User: A tryptophan on a strand, next to a helical patch, marks the binding site on this target, a bacterial antibiotic biosynthesis monooxygenase.

The target sequence is: MQALIVVATIVAKAGAEQQVEHALQKLIAPTRMEAGCIQYVLHRDLDQPGVFVFIETWQSRELHAQHMQSAHLAEYGRSVSGLVESWDVKLLNSLA

The starting minibinder, 85 residues long, is: SSNLTPEERREEDNAFARFLAGNINILIETFLEVVEDGDKAAAKEVVKQLRMLAGRLEENPGDSPAALRKVKSTRELVDEYERSQ

Co-folded model of the target and the binder:
Amino acid sequence: MQALIVVATIVAKAGAEQQVEHALQKLIAPTRMEAGCIQYVLHRDLDQPGVFVFIETWQSRELHAQHMQSAHLAEYGRSVSGLVESWDVKLLNSLA
Amino acid sequence: SSNLTPEERREEDNAFARFLAGNINILIETFLEVVEDGDKAAAKEVVKQLRMLAGRLEENPGDSPAALRKVKSTRELVDEYERSQ
Repeated sequence: MQALIVVATIVAKAGAEQQVEHALQKLIAPTRMEAGCIQYVLHRDLDQPGVFVFIETWQSRELHAQHMQSAHLAEYGRSVSGLVESWDVKLLNSLA
Repeated sequence: SSNLTPEERREEDNAFARFLAGNINILIETFLEVVEDGDKAAAKEVVKQLRMLAGRLEENPGDSPAALRKVKSTRELVDEYERSQ
């Protein structure tokens, strides 16, 4: 059984860095309680204070799909509307 | 919040619609992958999540005709898949 690796990068607009960080931190507890969430860890770029990265491990793609539609993720999206410059999600298989 | 001008509220609504559409795009990629792999159980689960997310975007389209087109195209994709099952 191969776990799904997810790397999500979020770039806050200038001036919104702390507000976006706070909103991202609120995601952690409810996401870790989801079925299939193995790892969900928030990181901040060492040089760019408004750049955040989630490194995640999920049991499967379909369980991660439940996360993408979850109420807590939608609430996050609503709470940061207009504060995020860009975001990207990569779904990965480990090669080693 | 309650302090937003009507234009600022409109911009927030549009940003939220784009967030939901982005999530749909990610799930469409997952859907296409699980279908290509022949994993019918995973495909059924992703279809369920795509329908729920399309519903959320339909309820929160902002001022974006593109959002409603995304809802329609997403439903067409999953309907065609289900008809082929």

How do they fit together?

Reply: The binder's first helix lays Phe19 and Ile26 against that tryptophan, Trp87, and runs along the target from Ser81 to Arg61. Its second helix covers target Glu62, Ala65, Gln66, Gln69 and Ala74. These structures, like every gain, loss or neutral effect that follows, are computed estimates rather than measurements. Each variant is compared with the baseline, the best design so far.

User: What do E33A and M52V do together?

Reply: This variant is expected to be a stronger binder, and it becomes the baseline. On the first helix, Ala33 gives up the glutamate's salt bridge to target Arg61. On the second, Val52 rests against target Gln69 as methionine did. Binder Glu45 loses its contacts with target Glu62 and Gln66, perhaps easing repulsion, but binder Asp39 now approaches the same acidic Glu62. The contacts don't clearly explain the gain, and neither replacement can be credited alone.

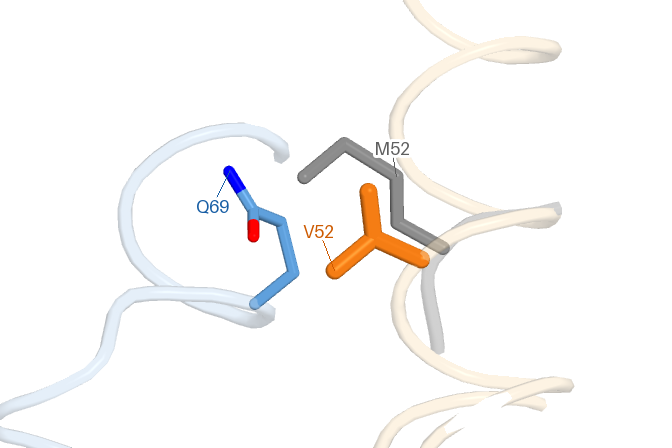
M52V beside target Gln69, with the old side chain in gray, the new one in orange and the target's residues in blue. Dashes in these pictures mark polar contacts in a single prediction; the text follows the consensus of the predictions, so the two can differ.

User: How about A15N with T30D?

Reply: A weaker binder is expected, so the baseline stays. In the first helix, Ala15 touches target Ser81 and Thr30 touches target Arg61. With asparagine and aspartate there, the binder sits differently and neither position holds a steady contact, even though aspartate could in principle pair with arginine.

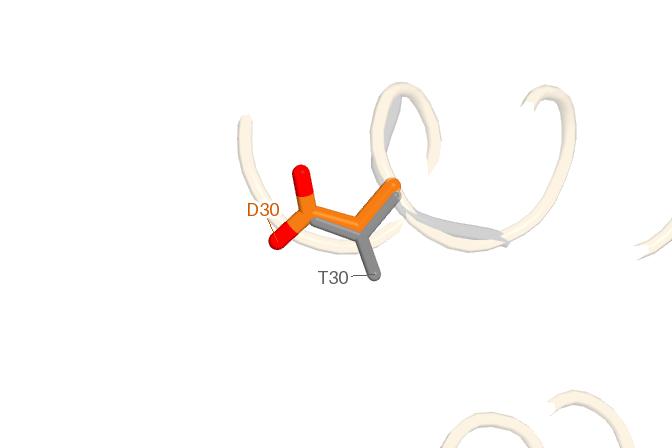
T30D, with the old binder superimposed on the new pose and no target residue near enough to draw.

User: What happens with L27V?

Reply: It is expected to give a stronger binder and is carried forward. Valine keeps leucine's contacts with target Ala65 and Met68, while binder Thr30, a turn along the first helix, now also reaches Ala65. The shorter hydrophobic side chain may let the helix settle closer.

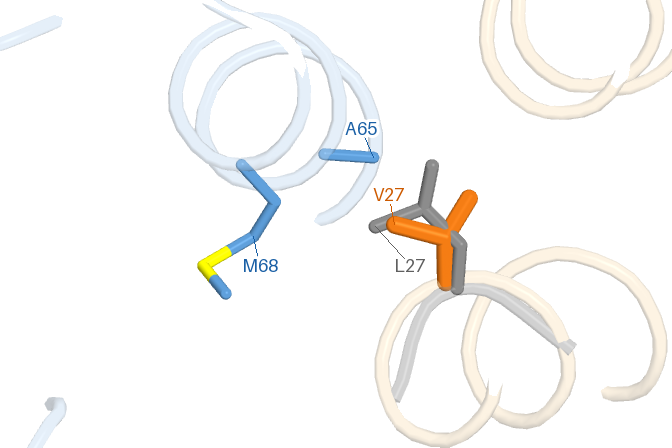
L27V with target Ala65 and Met68.

User: And V34R with L53K?

Reply: The pair is expected to make a much weaker binder and is dropped. In the baseline, Val34 on the first helix grazes target Glu62, and Leu53 on the second lies against target Gln69. The variant has no reliable placement, so its contacts are unknown. Long, charged side chains may fit poorly where these hydrophobic ones sit.

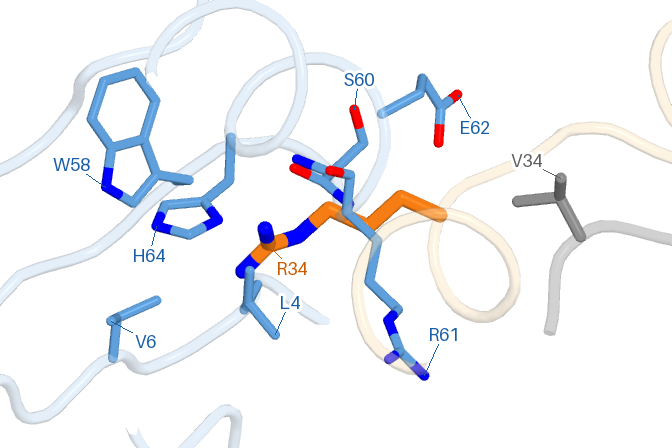
V34R overlaid on the earlier design's pose, with target residues including Trp58, Arg61, Glu62 and His64.

User: What about V46P and R56L?

Reply: Here a far weaker binder is expected, and the baseline stands. Both are in the second helix, where Val46 meets target Glu62, and Arg56 touches target Ala74 and hydrogen-bonds to the backbone of Gln69. No convincing complex emerges for the variant. Proline tends to break helices and leucine's side chain cannot make that hydrogen bond, so either could be responsible.

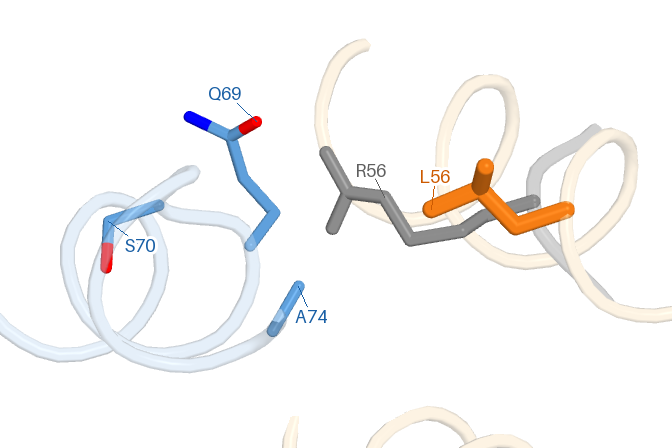
R56L placed on the earlier design's pose, near target Gln69, Ser70 and Ala74.

User: How does F16E with E29Y fare?

Reply: It is expected to be a much weaker binder and is set aside. Binder Phe16 lies over target Gly77 and Arg78, whereas glutamate finds no lasting partner. The binder shifts, and position 29, which only brushed target Arg61, now puts tyrosine against target Ile38 and Gln39. Losing a flat ring over the glycine plausibly hurts, though the tyrosine may contribute.

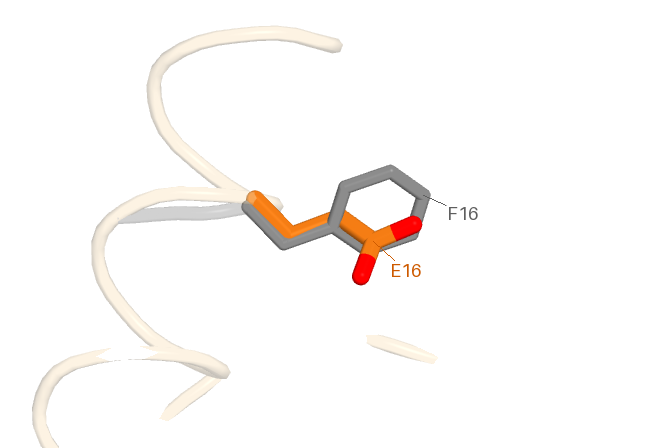
F16E, with the old binder aligned to the new pose and no target residue within drawing range.

User: What does V27Y do?

Reply: Tyrosine is expected to make this a far weaker binder, so valine stays. Val27 fits against target Ala65 and Met68, but with tyrosine the binder cannot be placed with confidence. Since valine also outperforms leucine, the likely reason is that this spot has little room.

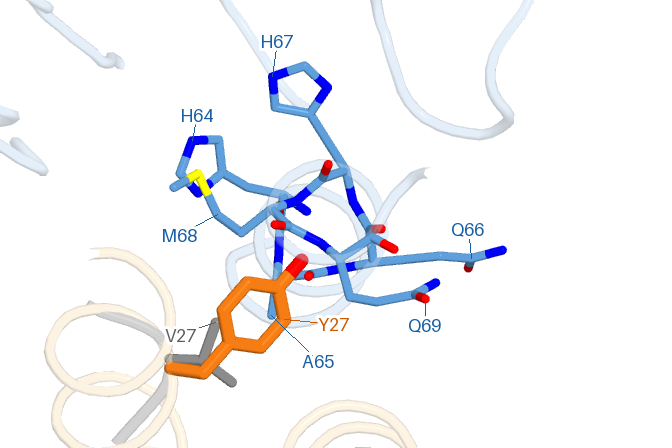
V27Y on the earlier design's pose, with target residues His64 through Gln69.

User: And Q49S?

Reply: A stronger binder is expected, and Ser49 joins the baseline. Glutamine at this second-helix position touches target Ala65, Gln66 and Gln69 and hydrogen-bonds to the backbone of Glu62 and Gln66. Serine keeps only Ala65, which binder Thr30 no longer reaches. Lost contacts don't account for a gain, though a small side chain may be easier to accommodate here.

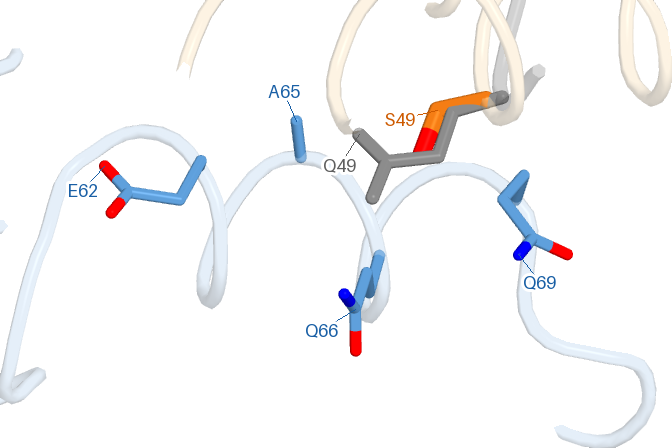
Q49S among target Glu62, Ala65, Gln66 and Gln69.

User: What comes of the charge reversal E12K?

Reply: Predicted binding is about the same, so Glu12 remains. Both side chains touch target Ser81 from early in the first helix, and lysine adds a hydrogen bond to the backbone of target Arg78. At the rim of the site, competition from water may make that bond worth little.

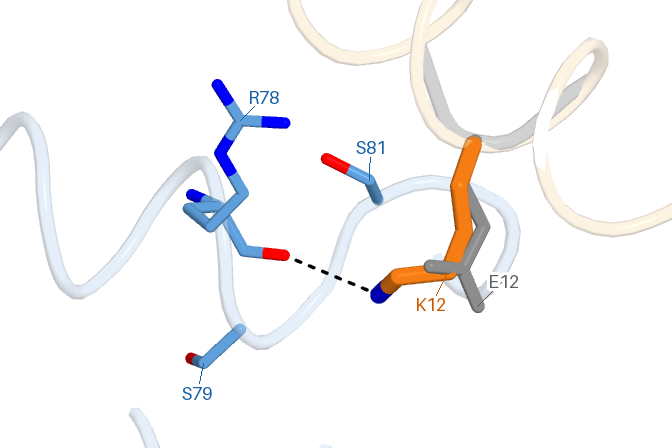
E12K with target Arg78, Ser79 and Ser81.

User: How about F16Y and F19Y?

Reply: The variant is expected to be a comparable binder and isn't adopted. Tyr16 still covers target Gly77 and Arg78 and adds a hydrogen bond to the backbone of Ala74. Tyr19 retains target Tyr76, Gly77 and Trp87, trading packing against Leu73 for a bond to its backbone. The rings seem to do the work, with the hydroxyls perhaps only repaying the cost of leaving water.

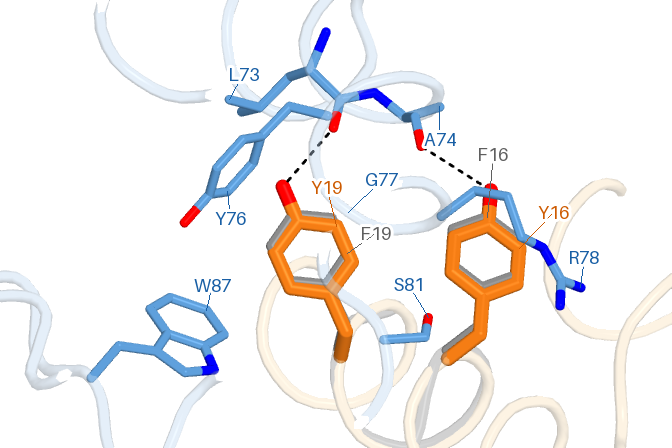
F16Y and F19Y with target residues including Leu73, Ala74, Gly77, Arg78 and Trp87.

User: What about V52I?

Reply: Expected binding is essentially unchanged, and valine is kept. Either branched side chain leans on target Gln69, and isoleucine's extra carbon finds no new partner.

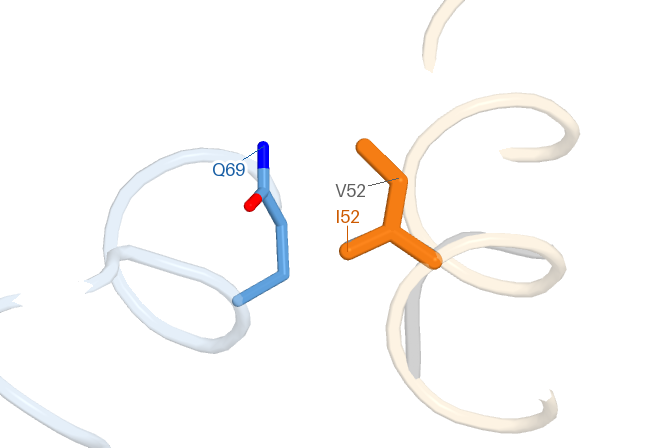
V52I next to target Gln69.

User: And V52W together with L53F?

Reply: That combination is expected to be a much weaker binder, leaving the baseline as it is. Binder Val52 and Leu53 both meet target Gln69, while the aromatic version has no dependable bound arrangement. Two bulky neighbors may crowd the interface or disturb the binder's own packing.

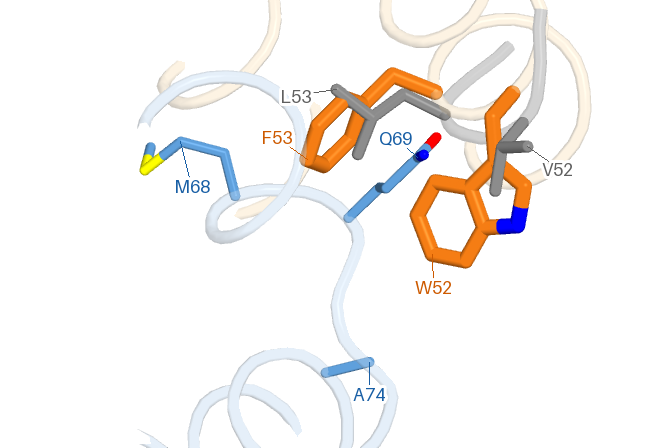
V52W and L53F with target Met68, Gln69 and Ala74.

User: What do A42D and R56V do?

Reply: They are expected to yield a far weaker binder, and neither is retained. Ala42 sits against target Glu62, so aspartate there would bring like charges together. Valine cannot reproduce Arg56's hydrogen bond to the backbone of target Gln69 and may not reach Ala74. Both explanations are inferences, since the variant's position on the target is uncertain.

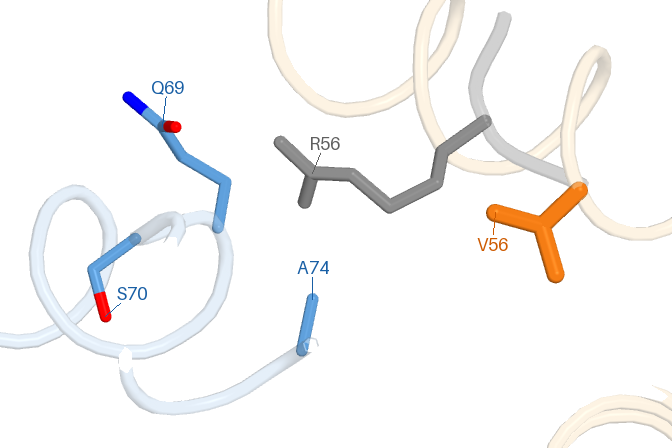
R56V set onto the earlier design's pose, beside target Gln69, Ser70 and Ala74.

User: How does T30Y compare?

Reply: It is expected to be a weaker binder, so threonine stays. Thr30 touches and hydrogen-bonds to target Arg61. Tyrosine loses that bond and spreads across Arg61, Glu62 and Ala65. Meanwhile, binder Ala42, Val46 and Ser49 lose their target contacts, and binder Glu45 comes near the like-charged Glu62. The ring appears to gain its contacts at the second helix's expense.

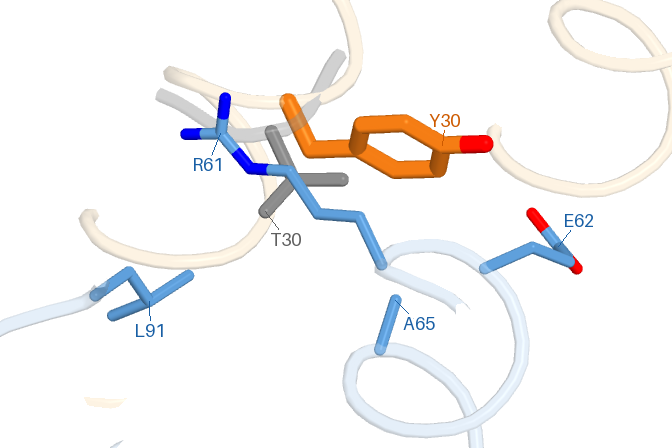
T30Y with target Arg61, Glu62, Ala65 and Leu91.

User: What happens with E29D?

Reply: No real change in binding is predicted, and Glu29 is kept. Both acids only skim target Arg61, so shortening the side chain probably alters little.

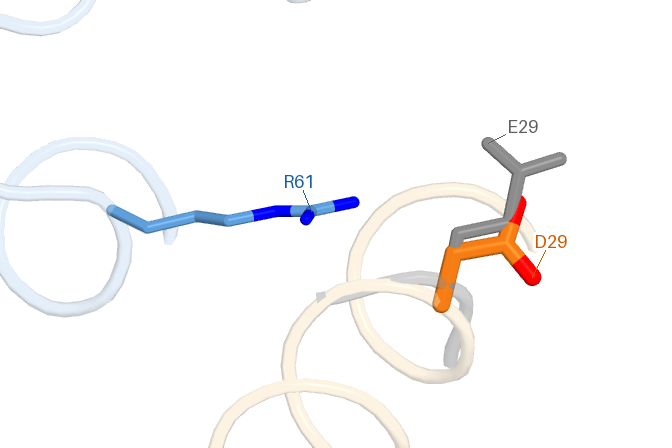
E29D near target Arg61.

User: And F16I with A33L?

Reply: The expectation is a weaker binder, so the baseline holds. Ile16 keeps target Arg78 but loses Gly77, while Leu33, like alanine, hardly reaches target Arg61. Binder Glu12 leaves target Ser81, Asp13 loses its salt bridge to Arg78, and Thr30 its hydrogen bond to Arg61. New contacts from binder Glu29 to target Leu91, and from binder Val34 and Asp37 to Arg61, apparently don't compensate. The missing ring is a plausible cause, but this pair doesn't isolate it.

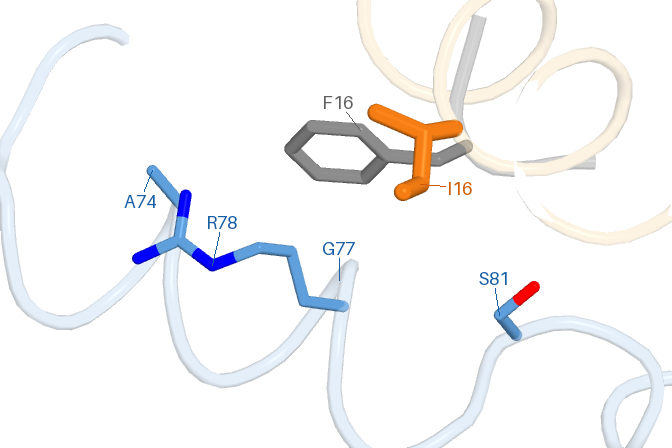
F16I with target Ala74, Gly77, Arg78 and Ser81.

User: Which design comes out best overall?

Reply: The one carrying L27V, E33A, Q49S and M52V, which is expected to be a much stronger binder than the start.

Its sequence is: SSNLTPEERREEDNAFARFLAGNINIVIETFLAVVEDGDKAAAKEVVKSLRVLAGRLEENPGDSPAALRKVKSTRELVDEYERSQ

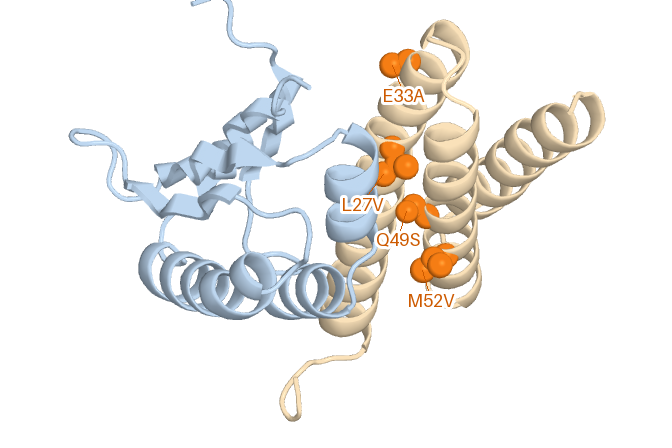
The whole final complex, with the target pale blue, the binder pale orange and side chains that differ from the start as orange spheres.

User: So what does this target want from a binder?

Reply: The predictions favor aromatic rings at binder positions 16 and 19, covering target Gly77, Arg78 and Trp87, with phenylalanine and tyrosine serving about equally. Binder Ile26, never varied, extends that hydrophobic surface to target Met68 and Val89. Around target Arg61 and Ala65, they favor compact side chains: valine at 27, threonine at 30 and serine at 49.

On the second helix, the favored design sets aliphatic residues at 52 and 53 against target Gln69, uncharged ones at 42 and 46 against Glu62, and Arg56 against the target backbone, although the evidence there comes mostly from paired replacements. Binder positions 12 and 29 tolerate lysine and aspartate, respectively.

The predictions argue most directly against bulky rings at 27 and 30. More tentatively, they disfavor losing the ring at 16 or the arginine at 56, putting aromatics at both 52 and 53, adding charge at 30, 34, 42 or 53, and placing proline in the second helix.